The target was the SH3 domain-binding glutamic acid-rich-like protein from snakes (Serpentes). Its binding site consisted mostly of loops, including one rich in serine, bordered by helical residues.

Target sequence: MVIKVFVATSSGSTAIKKKQQEVVGFLEANKIDFKEMDIACDEDNRKWMRENVPGEKKPQNGIPLPPQIFNEEQYCGDFDSFFCAKEENYIYSFLGLAPPPGSMV

The starting design was an 86-residue minibinder: SNNDEDDAEIDDNIIMFLLLKEKKPGKYEIEIYLNGNIVDFPIDDDDKFKKYIEKLKKKDPKAAKQLEKLYKKYIKIFRKKVKKLQ

In silico complex, binder last:
Amino acid sequence: MVIKVFVATSSGSTAIKKKQQEVVGFLEANKIDFKEMDIACDEDNRKWMRENVPGEKKPQNGIPLPPQIFNEEQYCGDFDSFFCAKEENYIYSFLGLAPPPGSMV
Amino acid sequence: SNNDEDDAEIDDNIIMFLLLKEKKPGKYEIEIYLNGNIVDFPIDDDDKFKKYIEKLKKKDPKAAKQLEKLYKKYIKIFRKKVKKLQ
Repeated sequence: MVIKVFVATSSGSTAIKKKQQEVVGFLEANKIDFKEMDIACDEDNRKWMRENVPGEKKPQNGIPLPPQIFNEEQYCGDFDSFFCAKEENYIYSFLGLAPPPGSMV
Repeated sequence: SNNDEDDAEIDDNIIMFLLLKEKKPGKYEIEIYLNGNIVDFPIDDDDKFKKYIEKLKKKDPKAAKQLEKLYKKYIKIFRKKVKKLQ
């Protein structure tokens, strides 16, 4: 079971870069196993992401903006959903993960 | 954060990134996303990109400058990736 974060490594957008880094940085800081899925060079990752992100607002061409977060094949959310889960302190539920030891109470 | 020189010269409202696309077996394109629009060019055809960038300069010179910088940075990386795939 692996968290997958879809990112565009070729972004010229500061806003996209910051959102991607905030997600990845949080996962690293909390020692959550994850894999970055590049959509810039890997067309299969890009196609899979587009096909599996549910009813989200899309650009005119229909590509969802990175970052997009999955647990295996299950959609977790985009940056806004991630941010809300972090602020509301339900990030492990958002990621479909068991809470860390000692946080069950 | 303060990686300021690049941020100060870049319009943060511009959403752009470059994508590698295989149009048909062995034929690769660079796909440019720019603020909801996508254009495609053969990865080995700098002249089509030059024509696009010249049109973009008249319409949005800031976006053209940012895109030209991004293209120069990533076109070699994408071409190297294509060589590995073939």

All structures and binding outcomes described here were computed predictions, and none was measured in an experiment.

In the starting model, the binder's first strand ran along the site, with M16 and L20 making backbone hydrogen bonds to target G12 and A40. The binder's third helix lay against target residues 9 to 12, A40 and C41. Each mutant was built from the best design so far, called the template, and compared with it.

## Mutant 1: L19Q/E22Q

On the binder's first strand, L19 rested against target R46, and the E22 backbone hydrogen-bonded to target E43. L19Q/E22Q yielded a binder predicted to grip less firmly than the template. Q19 hydrogen-bonded to R46 and touched target A40, but Q22 only grazed E43, and binder L20 lost its backbone bond to R46. The new bond may not have repaid those losses. The template stayed.

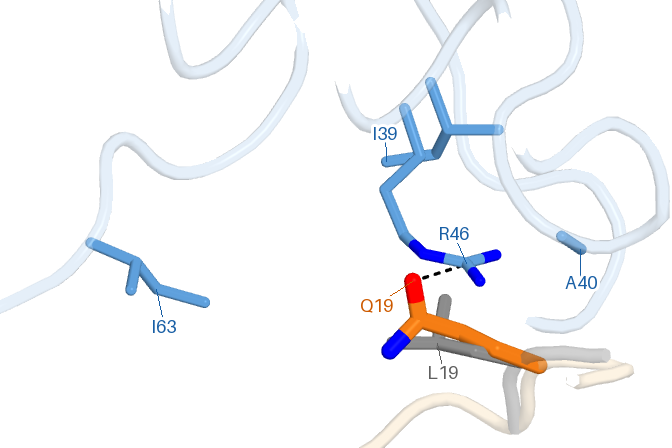
L19Q near target I39, A40, R46 and I63, with the old side chain gray, the new one orange and target residues blue. Each close-up shows one of several predicted models, with close polar atoms joined by dashes; the text counts only contacts that most of the models share.

## Mutant 2: L18F/L70N

The backbone of strand residue L18 bonded to target S10, while L70, in the third helix, touched target S11 and G12. On this prediction, L18F/L70N would make binding stronger. F18 added packing and a backbone-to-backbone bond with S10, N70 kept the G12 contact, and binder Y74 shifted its hydrogen bond from the backbone of target T9 to that of S11. The pair probably seated the serine-rich loop better, and both mutations entered the template.

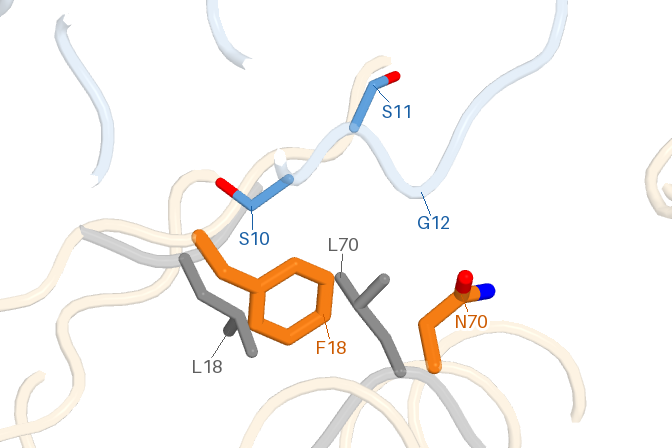
L18F/L70N beside target S10, S11 and G12.

## Mutant 3: F17L/L19K

Binder F17 sat in a hydrophobic patch of target A8, I63, L65 and P66, and L19 touched target R46. Relative to the template, F17L/L19K made the predicted interaction far weaker and was discarded. The binder could not be placed reliably. Repulsion between lysine and R46 was a possible cause, though no contacts could confirm it.

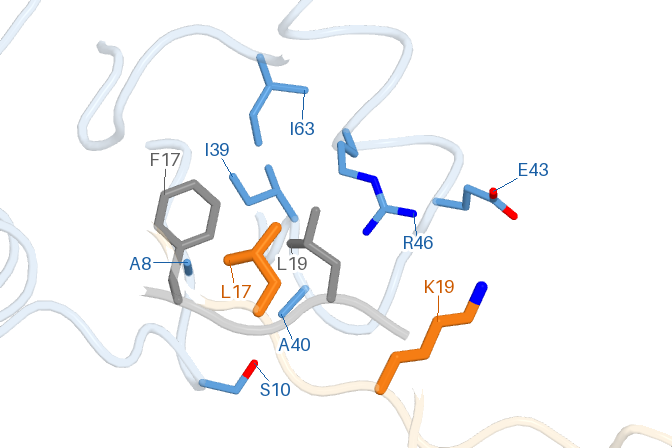
F17L/L19K with target residues including A8, I39, R46 and I63.

## Mutant 4: F17L/Q66V

F17L came again, now with Q66V, which removed a helix side chain bonded to the backbone of target G12. What followed for modelled binding was little net effect, so the template stood. L17 touched target S11, I16 and P66, V66 scarcely reached G12, and binder Y33 gained a bond to the backbone of target I63. Leucine seemed tolerable here, which cast suspicion on the preceding lysine.

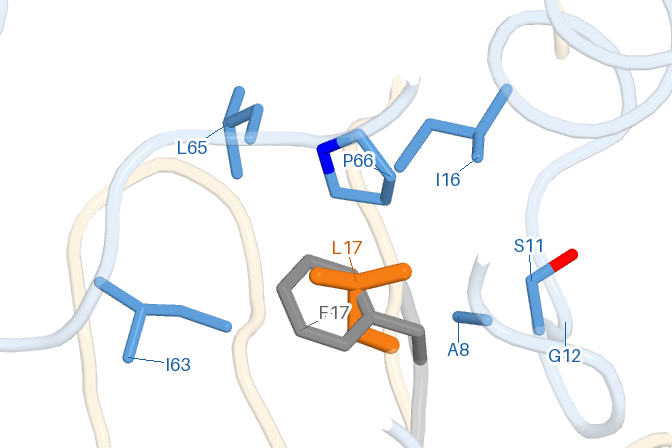
F17L among target residues including A8, S11, I16 and P66.

## Mutant 5: F17N/F18E

Binder F17 occupied the hydrophobic patch, and F18 lay against target S10. F17N/F18E yielded a binder expected to hold the target far less firmly, and it was dropped. No dependable binding geometry emerged. Exchanging neighbouring aromatic rings for polar side chains plausibly removed packing that anchored the strand.

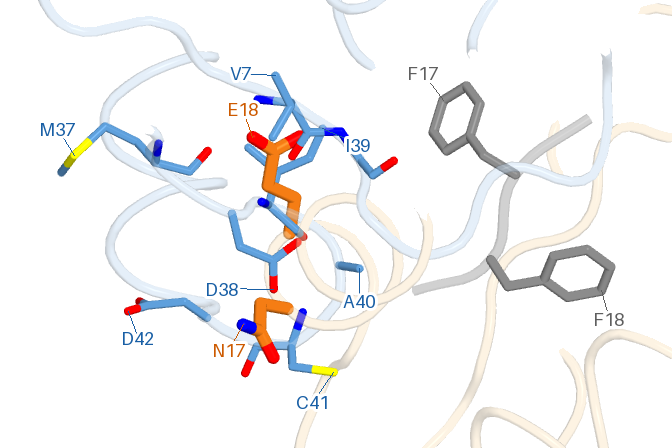
F17N/F18E laid onto the earlier design's pose, with target residues including A8, I39, A40 and C41.

## Mutant 6: I15P/K21H

Loop residue I15 touched target I16 and L65, whereas strand residue K21 only brushed target E43 and R46. By this prediction, I15P/K21H would strengthen binding. H21 hydrogen-bonded to E43, while P15 made only faint contact with target S13 and I16. The new bond, a loop stiffened by proline, or both could have helped. Both mutations were carried forward.

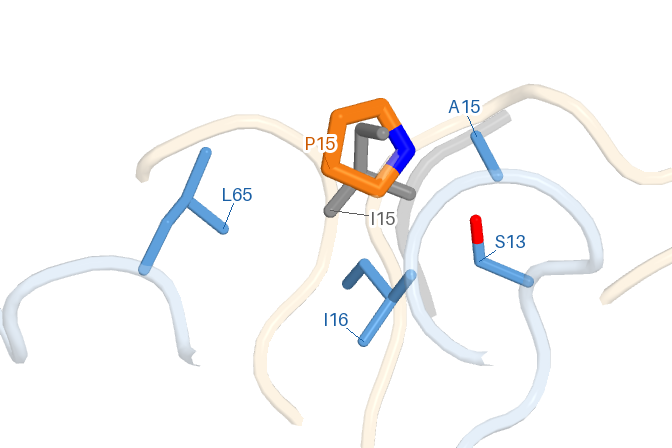
I15P near target S13, A15, I16 and L65.

## Mutant 7: D12E/L19Q

Loop residue D12 shared a backbone bond with target T14, and L19 contacted target I39 and R46. Against the template, D12E/L19Q made the computed interaction weaker and was rejected. E12 kept the bond. Q19 bonded to R46 but left I39, and binder F17 lost target I63, so reduced hydrophobic contact may have contributed.

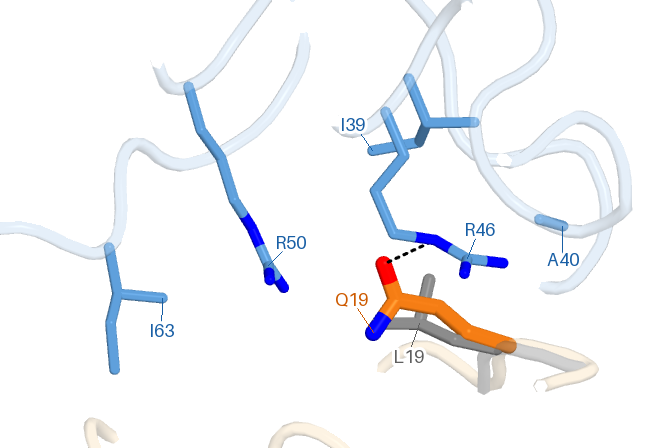
L19Q with target I39, A40, R46, R50 and I63.

## Mutant 8: F17W/N70D

Binder F17 touched target A8, I63 and P66, and N70 touched target G12. The predicted consequence of F17W/N70D was severe impairment, and the template remained. W17 additionally reached target S11, I16, I39 and L65, but D70 hardly met G12, and binder Y33 lost L65. Tryptophan may have crowded the patch, or aspartate may have been costly beside an uncharged loop.

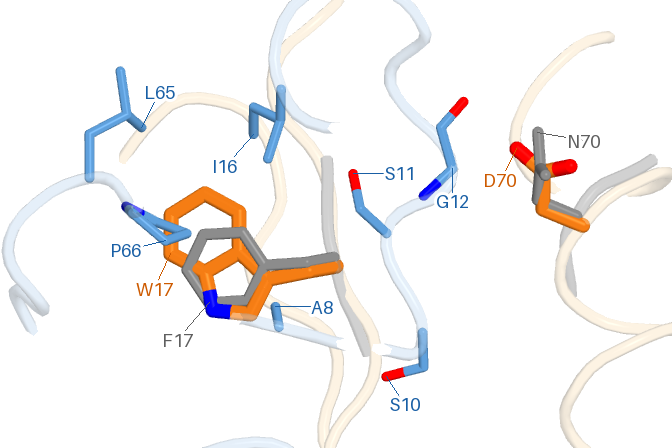
F17W/N70D with target residues including A8, G12, I16, L65 and P66.

## Mutant 9: F17I/L19Q

Binder F17 still contacted target A8, I63 and P66, and L19 met target I39 and R46. F17I/L19Q yielded a binder predicted to grip more firmly, and it became the template. I17 fitted against target A8, I16 and P66, Q19 rested on R46, and binder H21 and Y33 gained packing with target E43 and I63, respectively. Since L19Q had appeared in two unfavorable mutants, the compact, branched isoleucine was the likelier contributor, although it was never tested alone.

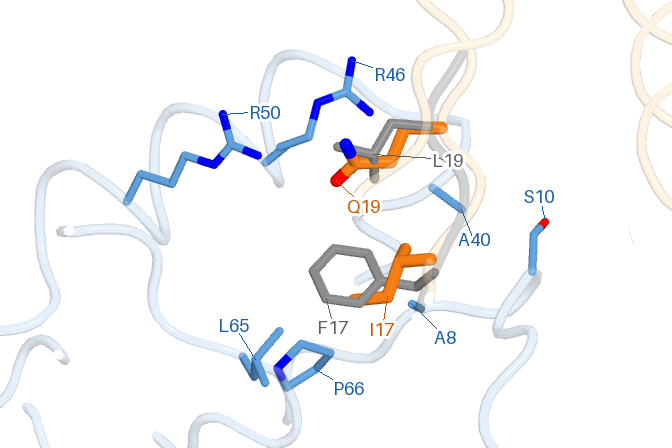
F17I/L19Q with target residues including A8, R46, L65 and P66.

## Mutant 10: Q19Y/F78Y

Binder Q19 lay against target R46, and helix residue F78 against target S10 and C41. On this prediction, Q19Y/F78Y would leave binding about the same. Y19 added contact with target I39, while Y78 traded packing on S10 for a hydrogen bond. That bond may merely have replaced one with water. Neither mutation was kept.

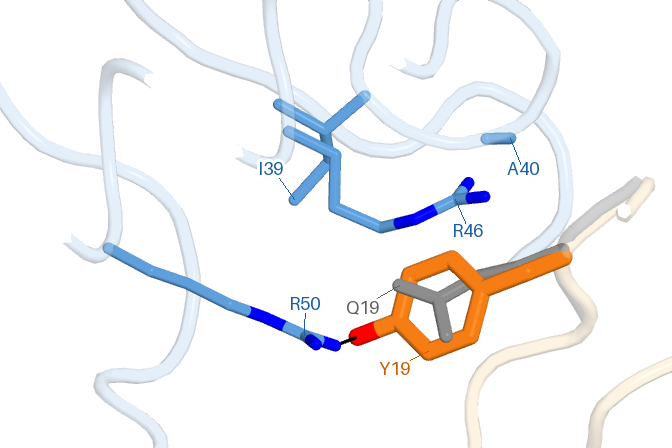
Q19Y beside target I39, A40, R46 and R50.

## Mutant 11: D11N/M16Q

Loop residue D11 had no lasting target contact, while M16 lay over target G12 and bonded through its backbone to target S11 and G12. Relative to the template, D11N/M16Q made the modelled interaction much weaker and was discarded. N11 stayed free and Q16 kept the same contacts, although binder H21 lost packing with target E43. The contacts did not explain so large a drop.

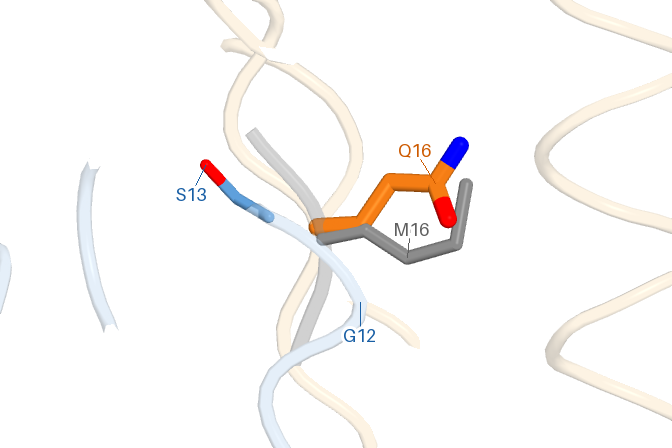
M16Q next to target G12 and S13.

## Mutant 12: D12H/E22H

D12H/E22H replaced two acidic residues whose backbones bonded to target T14 and E43, respectively. What followed for predicted binding was impairment, so the template stayed. H22 retained its bond, but H12 disengaged, and binder H21 no longer packed against E43. Losing the T14 bond may have loosened that end of the interface.

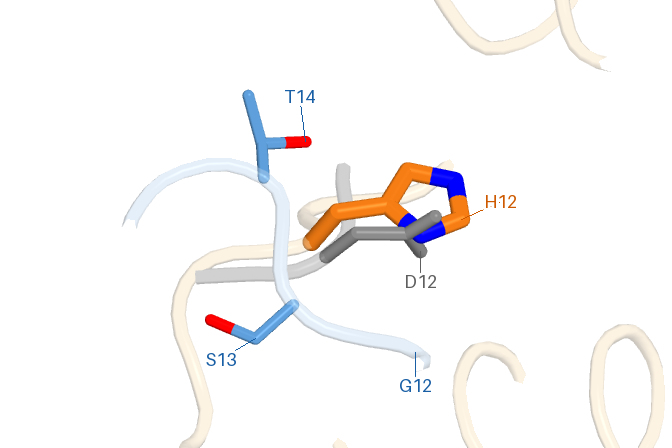
D12H near target G12, S13 and T14.

## Mutant 13: I17Y/F78Y

Binder I17 nestled against target A8, I16 and P66, and F78 touched target S10 and C41. I17Y/F78Y yielded a binder computed to grip far less firmly, and it was rejected. Its position on the target was uncertain. F78Y had been tolerated in mutant 10, which suggested that a large ring with a polar tip fitted poorly at position 17.

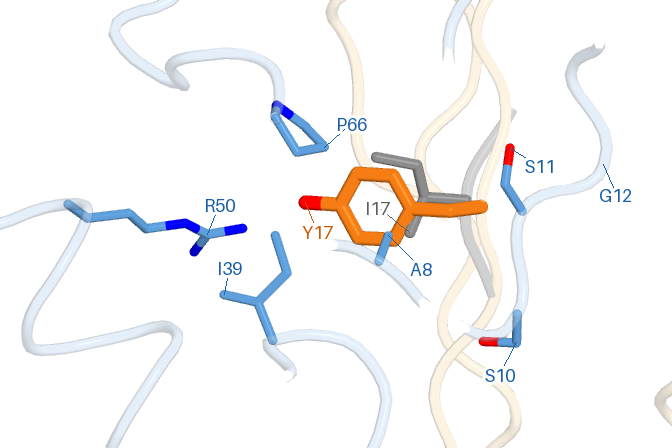
I17Y with target residues including A8, S11, I39 and P66.

## Mutant 14: L20K/F78L

The L20 backbone bonded to target A40 and R46, and both L20 and F78 touched target C41. According to the prediction, L20K/F78L would make little difference to binding. K20 preserved the leucine's contacts, L78 lost steady contact, and binder E31 formed a salt bridge with R46. Gain and loss may have cancelled, and the template was unchanged.

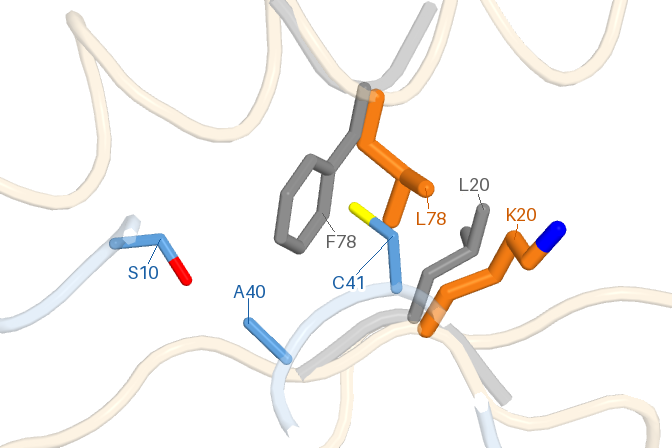
L20K/F78L beside target S10, A40 and C41.

## Mutant 15: E22D/Y74F

The E22 backbone bonded to target E43, while helix residue Y74 lay on target S10 and S11 and bonded to the S11 backbone. Compared with the template, E22D/Y74F made the predicted interaction far weaker and was dropped. D22 kept its bond and F74 kept the packing, but the S11 bond disappeared. The missing hydroxyl was the likeliest cause, though E22D could have contributed.

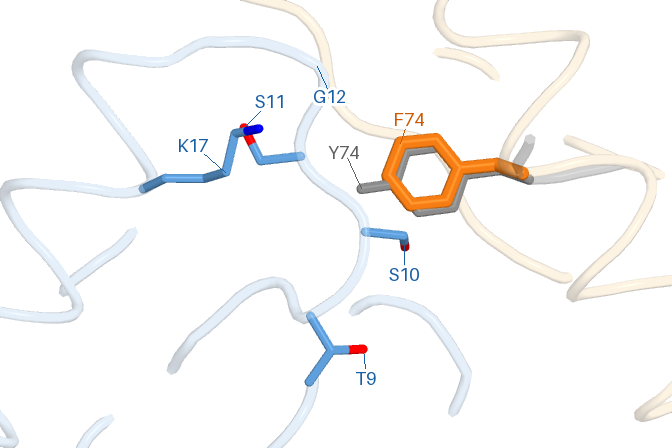
Y74F with target T9, S10, S11, G12 and K17.

## Mutant 16: D12T/Y74Q

D12T/Y74Q altered the binder's hydrogen-bonding partners for the backbones of target T14 and S11. The computed result for binding was heavy impairment, and neither mutation was retained. T12 only skimmed T14, Q74 touched just target S10, and binder L20 lost target C41. Glutamine, although polar, apparently could not replace tyrosine's reach and ring, and the lost T14 bond may have added to the cost.

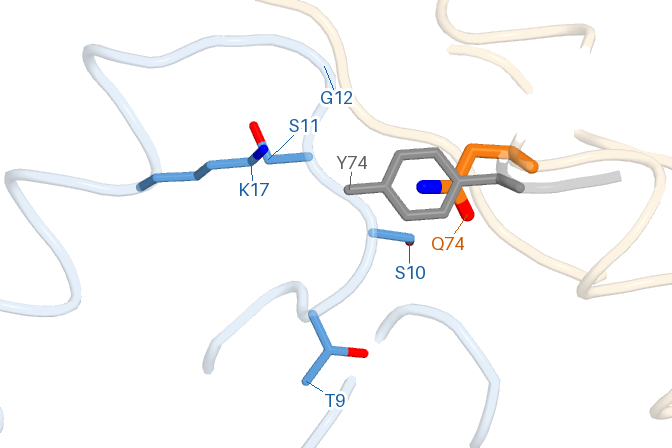
Y74Q with target T9, S10, S11, G12 and K17.

## Mutant 17: L20M/K81R

Strand residue L20 and helix residue K81 both contacted target C41. L20M/K81R yielded a binder predicted to grip about as firmly as the template, which stayed. R81 still touched C41, while M20 lost that contact but kept its backbone bonds to target A40 and R46. As with lysine, position 20 seemed to work mainly through its backbone.

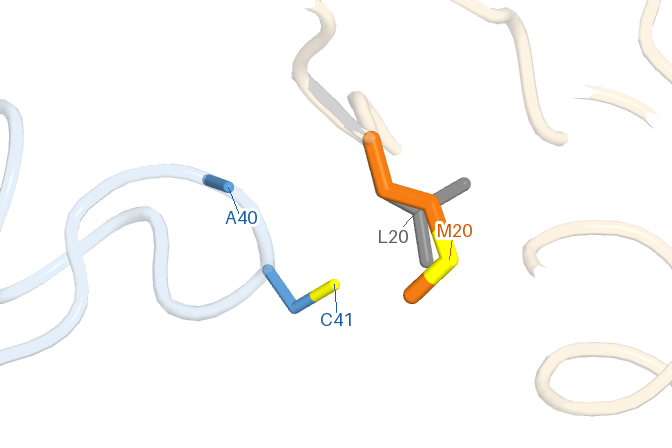
L20M beside target A40 and C41.

## Mutant 18: F18Y/E31S

Binder F18 packed against target S10, and E31, on the second strand, lightly touched target R46 and R50. On this prediction, F18Y/E31S would make binding weaker, and it was not adopted. Y18 remained backbone-bonded to S10 but moved its packing to target G12, and S31 had no stable contact. Either the shifted ring or the loss of negative charge near the arginines could have been responsible.

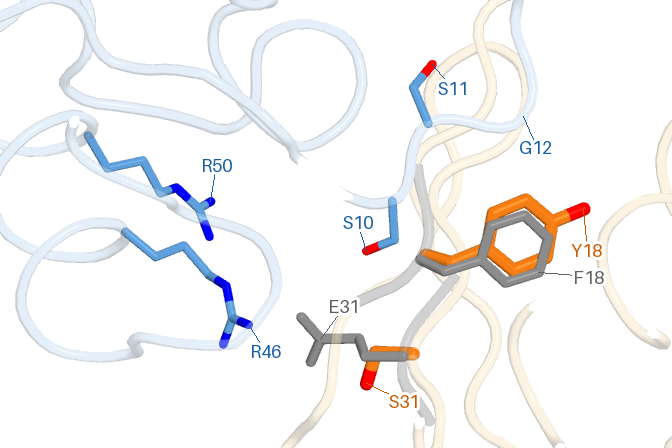
F18Y/E31S with target S10, S11, G12, R46 and R50.

## The final design and what the target favored

The best design was mutant 9, which carried I15P/F17I/L18F/L19Q/K21H/L70N and was predicted to bind far better than the start.

Final sequence: SNNDEDDAEIDDNIPMIFQLHEKKPGKYEIEIYLNGNIVDFPIDDDDKFKKYIEKLKKKDPKAAKQLEKNYKKYIKIFRKKVKKLQ

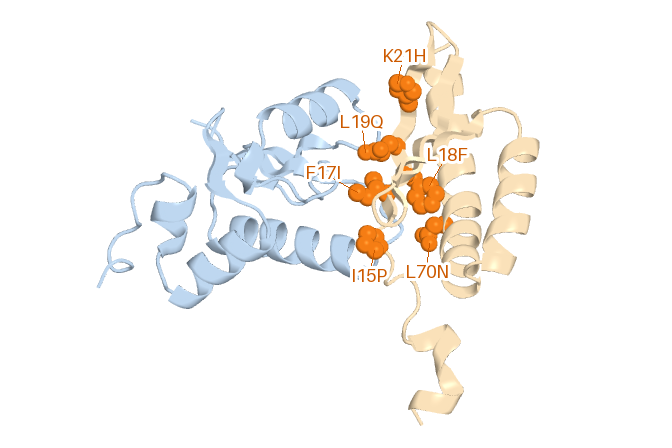
The final complex, with the target pale blue, the binder pale orange and side chains that differ from the start as orange spheres.

The predictions favored a binder strand held by backbone hydrogen bonds, from M16, F18, L20 and E22 to target G12, S10, A40 and E43, respectively, with loop residue D12 bonding to target T14. At binder position 17, they favored a moderately sized hydrophobic side chain, such as isoleucine, against target A8, I16 and P66. At position 74 they favored tyrosine, whose hydroxyl reached the backbone of target S11. Phenylalanine at 18 and a histidine at 21 that bonded to target E43 arrived in favorable pairs with N70 and P15, while binder Y33 covered target I63 and L65. Binder positions 20, 78 and 81 tolerated the substitutions tried in at least one pairing.

The predictions argued against tryptophan or polar residues at binder position 17, lysine at 19 facing target R46, and replacing M16 or Y74. Every mutant that altered D12 or E22 also fared worse. Because mutations came in pairs, these preferences remained inferences, but extra contacts alone did not ensure stronger predicted binding.